# Interface edits in a minibinder against a Paenibacillus GIY-YIG nuclease family protein

Target, a GIY-YIG nuclease family protein from Paenibacillus: MDKERKKALAAEYVLSERPAGVFRLVHVESGKSFVGTAPDVNAMKNRLLFQLKMGSNWIKPLQNDWNEYGEDAFRYEVLELFTPPEDGMYNLKKELERMEFEWLERLQPYGDKGYNKPPHDS

Starting binder: HSFFYEFLKRRPHLKPEVDEAEDVIDLIKKYADRLEDGDGEDDEEDEETIEALDDRAYELGLYIENN

Folding the sequences together gives this model.
Amino acid sequence: MDKERKKALAAEYVLSERPAGVFRLVHVESGKSFVGTAPDVNAMKNRLLFQLKMGSNWIKPLQNDWNEYGEDAFRYEVLELFTPPEDGMYNLKKELERMEFEWLERLQPYGDKGYNKPPHDS
Amino acid sequence: HSFFYEFLKRRPHLKPEVDEAEDVIDLIKKYADRLEDGDGEDDEEDEETIEALDDRAYELGLYIENN
Repeated sequence: MDKERKKALAAEYVLSERPAGVFRLVHVESGKSFVGTAPDVNAMKNRLLFQLKMGSNWIKPLQNDWNEYGEDAFRYEVLELFTPPEDGMYNLKKELERMEFEWLERLQPYGDKGYNKPPHDS
Repeated sequence: HSFFYEFLKRRPHLKPEVDEAEDVIDLIKKYADRLEDGDGEDDEEDEETIEALDDRAYELGLYIENN
């Protein structure tokens, strides 16, 4: 395989890569945040922002603050990217759930600190 | 003004798509109220319904924005 073909294949692989991970959307002045996970945090950013622009996001406190303060009041941040194990054996859904739980424990984005619904207890 | 109203003023031919998008978004808001106010018993079904409605709203929104 010649040098140009190897370079083209590497570039195609990099461009096809979908970074999975944990993200947050922050209302900058208040510090309130919404924490979530996605199998592609770049695609999630685009989808989330479009929902909020259309008024269709179903997390009502987040939609309400977006409507009041506008897009420029918010910042989308990637908190942590998932790193596949060396042998590639993993369940992405379970790994993202574990990462989400850890970030929710750390940030506690509930009530006056954020937009996440607190966990149900029984 | 809604997000779609400004598009409609300049492109009145999109009225059917805007009307449907607004109806779909109103349904999403209704189910969002159920998730917030409910006892959690129907949450999984309601979330699945919201996801389907969101797919349609997103499709309509992209179409309206690009036409």

All structures and binding changes here were predicted computationally rather than measured.

## Mutant 1

With E22->L and K29->H, predicted binding improved. On binder helix 2, K29 had only grazed target G55, whereas H29 hydrogen-bonded to its backbone. Position 22 made no lasting contact either way, so histidine was the likelier contributor, though it was not tested alone. This mutant became the current lead, the base for further edits until outperformed.

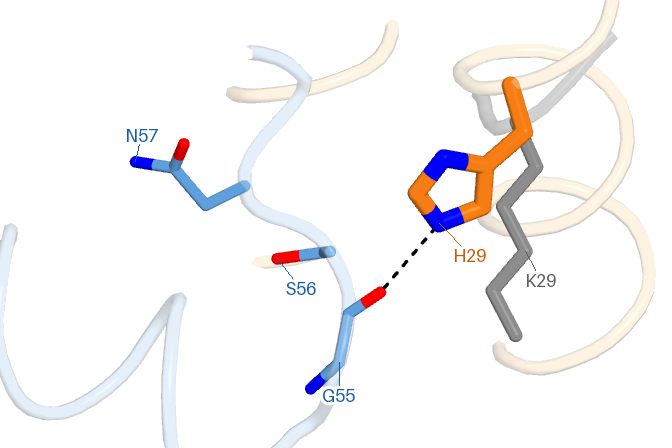
K29->H near target G55, S56 and N57, with the old side chain gray, the new one orange and target residues blue. Here and below, any dashes link polar atoms that lie close in one sampled model; some don't hold up in repeat predictions, and the text doesn't count them.

## Mutant 2

The likely effect of I25->K and L35->F was much weaker modelled binding. The binder could not be placed reliably, leaving its new contacts unknown. In the current lead, I25 on helix 2 rested against target M54 and S56, a spot that may suit a charged side chain poorly.

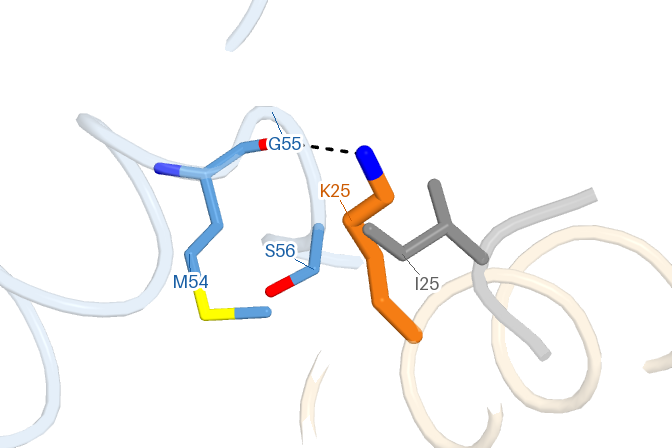
I25->K beside target M54, G55 and S56.

## Mutant 3

Predicted affinity for the I25->Q, L35->T and D55->A mutant fell sharply, and no dependable pose emerged. The edits made helix 2 more polar and removed the helix 3 carboxylate that had paired with target R47. Either change could have contributed.

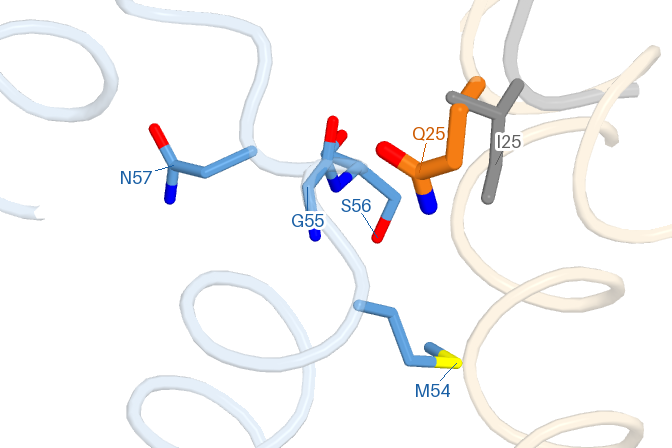
I25->Q overlaid on the current lead's pose, near target M54, G55 and S56.

## Mutant 4

With F3->L, I28->V and L62->G, predicted binding weakened greatly, and the binder's placement was uncertain. F3 had covered target F50, K53 and M54, I28 had met target W58, and L62 had leaned on target F50. Shrinking them together probably removed too much nonpolar surface.

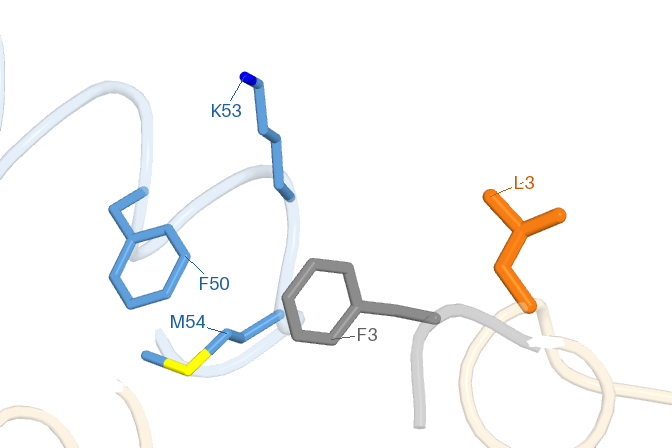
F3->L overlaid on the current lead's pose, near target F50, K53 and M54.

## Mutant 5

The expected effect of A32->G, E36->Y and L62->M was stronger binding. On helix 2, E36 had only brushed target K60. Y36 nestled against target W58, I59, N116 and K117 and hydrogen-bonded to the backbone of target Y115. G32 lost most of its contact with target W58, while M62 stayed on target F50.

Tyrosine, offering both a broad ring and a hydroxyl, was the most plausible source of the gain, though it was not isolated. All three edits entered the current lead.

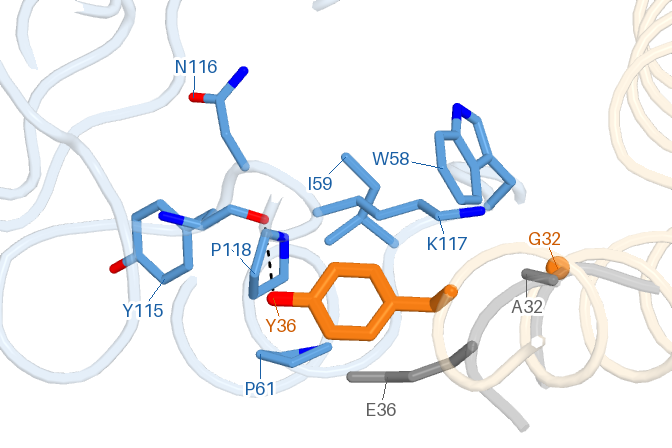
E36->Y and A32->G near target W58, I59 and Y115 to K117, with the old binder overlaid on the new pose.

## Mutant 6

Predicted affinity for the D39->V, D54->W and D55->W mutant dropped steeply. Both helix 3 aspartates had formed salt bridges with target R47. W54 lay against target R47 and Q51 and hydrogen-bonded to target S56, while W55 scarcely reached the arginine. Bulk apparently could not replace charge pairing, even though binder E51 now paired with target R47.

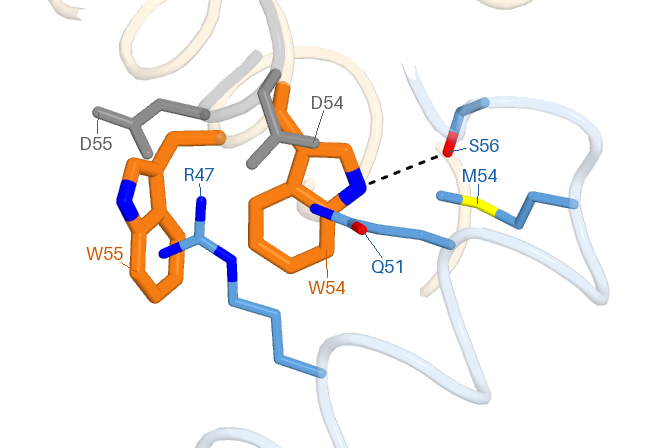
D54->W and D55->W near target R47, Q51 and S56.

## Mutant 7

With Y58->F and M62->Q, predicted binding held steady. On helix 3, F58 kept the packing against target R47 and F50, suggesting that the hydroxyl was dispensable, and Q62 still met target F50. The edits were not kept.

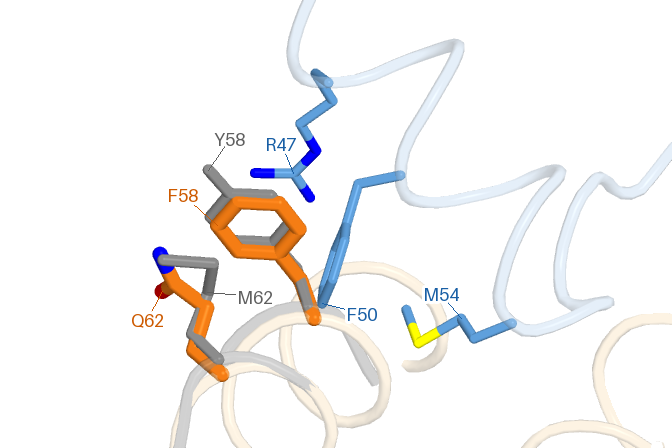
Y58->F and M62->Q near target R47, F50 and M54.

## Mutant 8

The likely effect of E47->K, Y58->F and E65->K was neither stronger nor weaker modelled binding. F58 again preserved the ring contacts, and position 47 stayed off the target. K65 gave up the salt bridge to target K53, which therefore seemed to matter little. The current lead was unchanged.

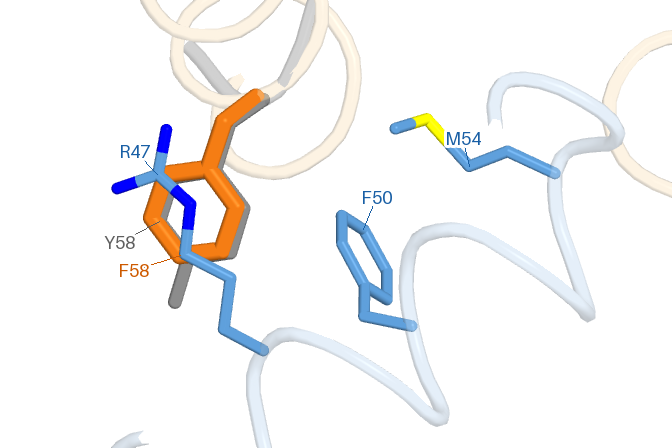
Y58->F beside target R47, F50 and M54.

## Mutant 9

Predicted affinity for the D42->Y, Y58->F and E65->A mutant went down. A65 lost touch with target F50 and K53, and loop residue Y42 found no stable partner. Elsewhere, binder D43 lost its salt bridge to target K117, although Y36 gained packing. Since F58 had been tolerated before, the other edits were the likelier causes.

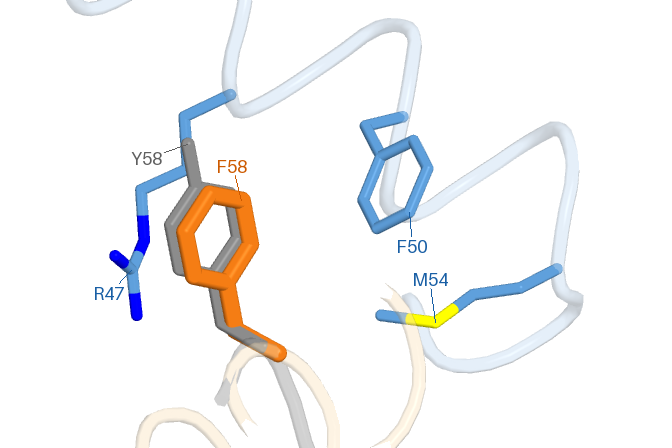
Y58->F with target R47, F50 and M54.

## Mutant 10

With F4->L, Y36->D and M62->I, predicted binding weakened severely, and no reliable complex formed. Aspartate presumably could not fill the space Y36 had occupied between target W58 and K117. Changing F4, which had rested on target M54, may have added to the loss.

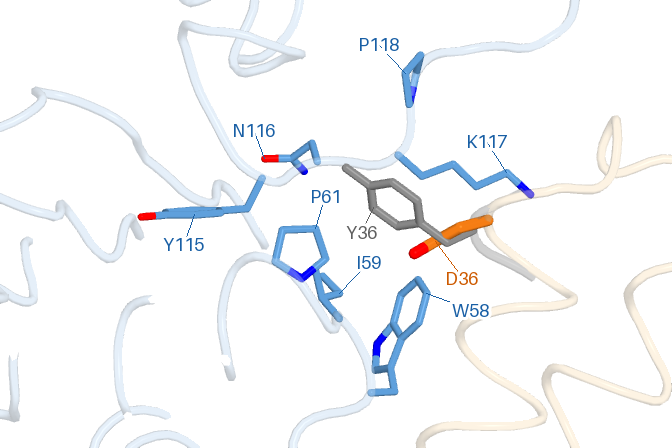
Y36->D overlaid on the current lead's pose, near target W58, I59 and K117.

## Mutant 11

The expected effect of F3->K, F4->L and D33->L was far weaker binding. The helix 1 phenylalanines had both covered target M54, and neither replacement held any steady contact. L33 also gave up the salt bridge to target K60, so lost packing and lost charge could not be separated.

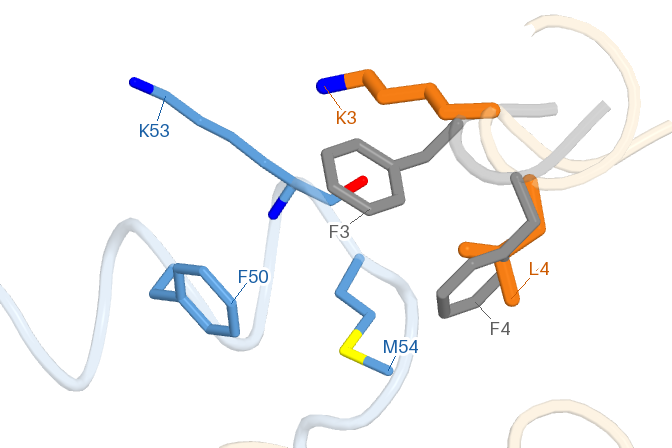
F3->K and F4->L near target F50, K53 and M54.

## Mutant 12

Predicted affinity for the L35->N and Y36->F mutant fell a long way. N35 kept its backbone hydrogen bond to target K117 but left target W58. F36 still met target N116 and K117, but lost target W58, I59 and the hydrogen bond to Y115. The tyrosine hydroxyl may have anchored the ring, although losing L35 could also explain the drop.

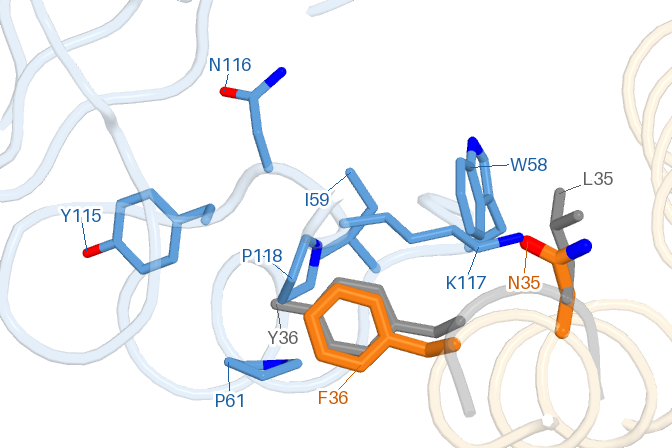
Y36->F and L35->N near target W58, I59, Y115 and K117.

## Mutant 13

With F7->K, Y36->E and M62->L, predicted binding weakened. E36 merely skimmed target K117, without tyrosine's packing or hydrogen bond. Position 7 lay outside the interface and L62 still met target F50, pointing to position 36 as the probable cause.

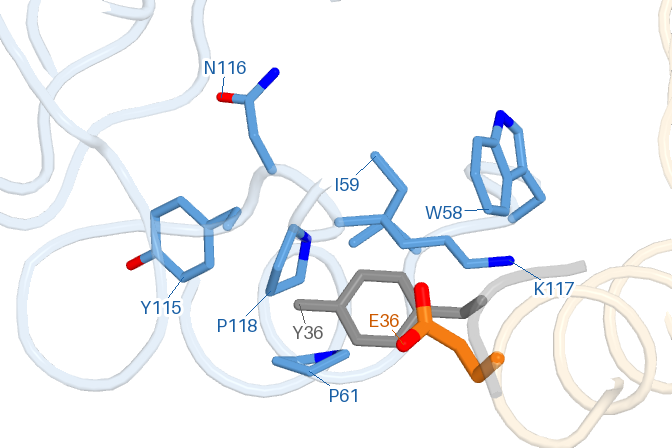
Y36->E near target W58, I59, Y115 and K117.

## Mutant 14

The likely effect of Y36->Q and D43->S was much weaker computed binding. Q36 made only glancing contacts around target W58 and K117, suggesting that a flexible amide was a poor substitute for the ring. On helix 3, S43 lost the salt bridge to target K117.

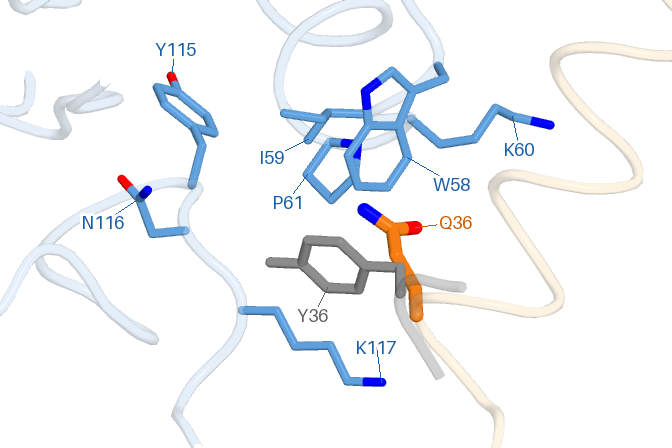
Y36->Q near target W58 to P61 and K117.

## Mutant 15

Predicted affinity for the I25->V, G40->Y and G61->Y mutant dropped sharply. V25 stayed on target S56, loop residue Y40 reached target K117, P118 and H120, and Y61 met target F50. However, the binder shifted, and its F3 and M62 came away from target F50. The added rings may have displaced more useful packing.

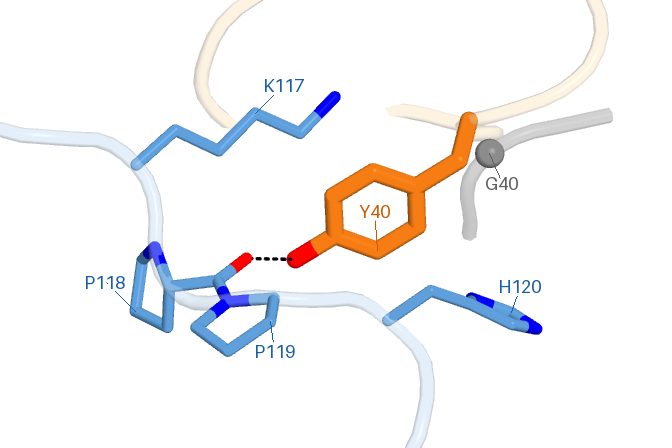
G40->Y near target K117 to H120.

## Mutant 16

With G32->F, D33->T and D43->S, predicted binding weakened greatly, leaving no trustworthy pose. The edits removed the acidic partners of target K60 and K117, and F32 may also have crowded target W58.

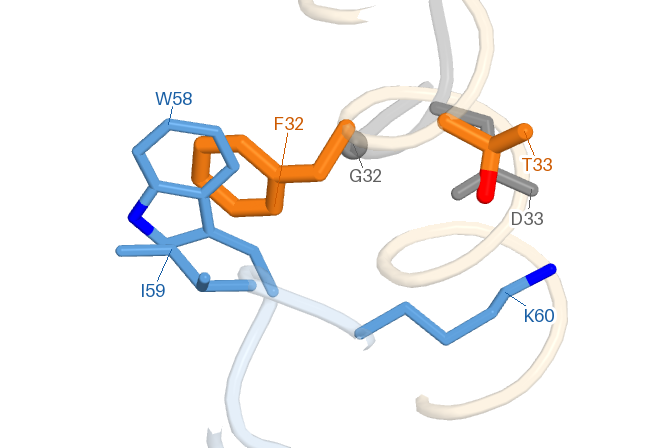
G32->F and D33->T overlaid on the current lead's pose, near target W58, I59 and K60.

## Mutant 17

The expected effect of H13->S, D42->G and D46->Y was stronger binding. None of these positions, in helix 2, the following loop and helix 3, held a steady target contact before or after. Binder Y36 gained packing against target Y115, but the contacts did not clearly explain the improvement. This mutant became the current lead.

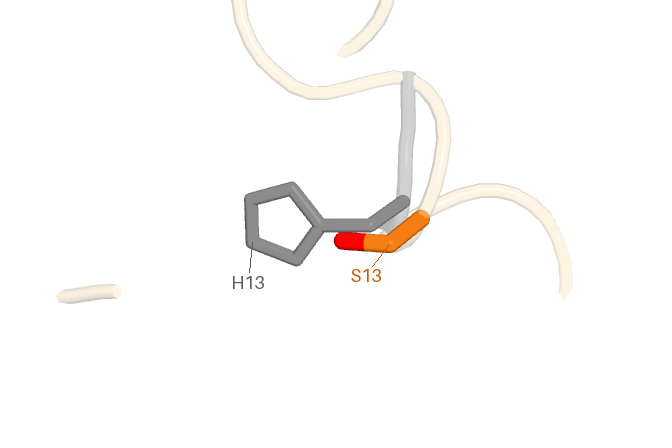
H13->S, with no target residue close enough to draw.

## Mutant 18

Predicted affinity for the I25->M, Y36->M and G61->R mutant fell steeply, and its placement was unresolved. M36 lacked the ring and hydroxyl that had seemed to suit the target loops around W58 and Y115. R61 may also have been too bulky beside target F50 and M54.

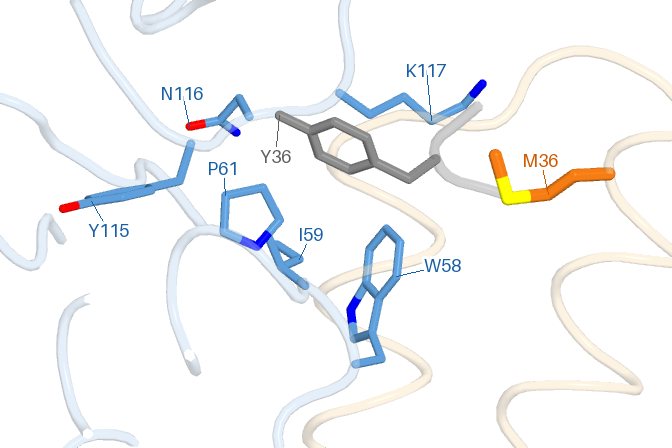
Y36->M overlaid on the current lead's pose, near target W58, I59, Y115 and K117.

## Mutant 19

With I28->L, G32->A and D54->T, predicted binding weakened greatly. T54 lost the salt bridge to target R47 and the hydrogen bond to target Q51. L28 left target W58 while A32 regained it, and the unedited Y36 separated from target Y115 and N116. The damage thus appeared to extend beyond the edited sites.

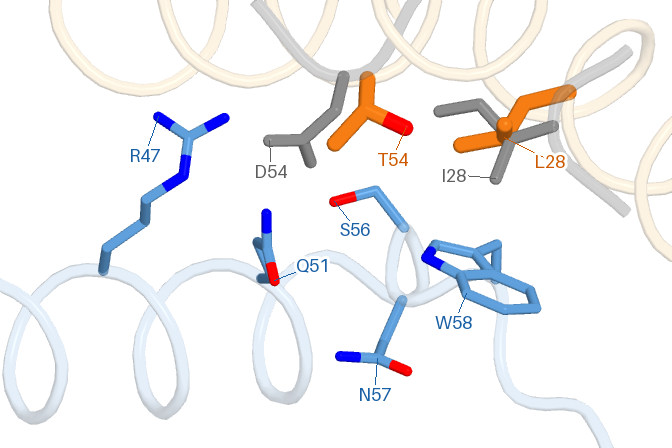
D54->T and I28->L near target R47, Q51, S56 and W58.

## What the predictions favored

The best design was mutant 17: HSFFYEFLKRRPSLKPEVDEALDVIDLIHKYGDRLYDGDGEGDEEYEETIEALDDRAYELGMYIENN

It combined E22->L, K29->H, A32->G, E36->Y, L62->M, H13->S, D42->G and D46->Y. Its predicted binding was far better than the starting binder's, and its interface was modelled with confidence.

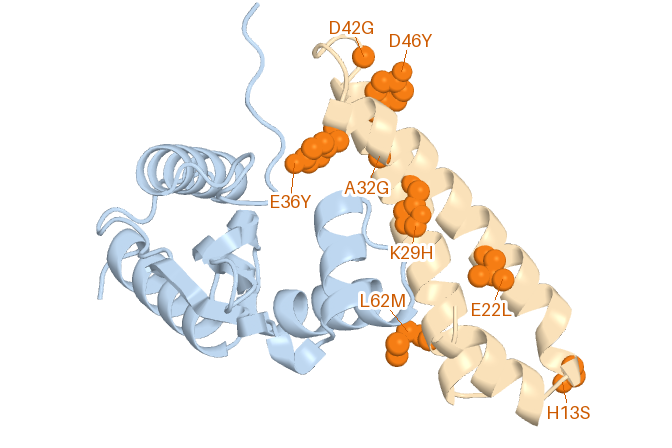
The final complex, with the target pale blue, the binder pale orange and side chains that differ from the start as orange spheres.

Because edits always came in groups, the preferences at single positions were inferences. The predictions most consistently favored tyrosine at binder position 36, packed between the target's W58–P61 and Y115–K117 loops and hydrogen-bonded to the backbone of target Y115. They also favored aromatic F3 and F4 over target M54, and aliphatic I25, I28, L35 and I50 along target G55–W58. Among polar residues, they favored H29 at the backbone of target G55, and aspartates facing the target's basic side chains: D33 to K60, D43 to K117, and D54 and D55 to R47.

Around target F50 there was more latitude, with tyrosine or phenylalanine accepted at binder position 58, methionine or glutamine at 62, and glutamate or lysine at 65. The predictions argued against replacing Y36 or I25, shrinking the helix 1 rings, removing the paired aspartates, or putting bulky side chains at G32, G40 or G61.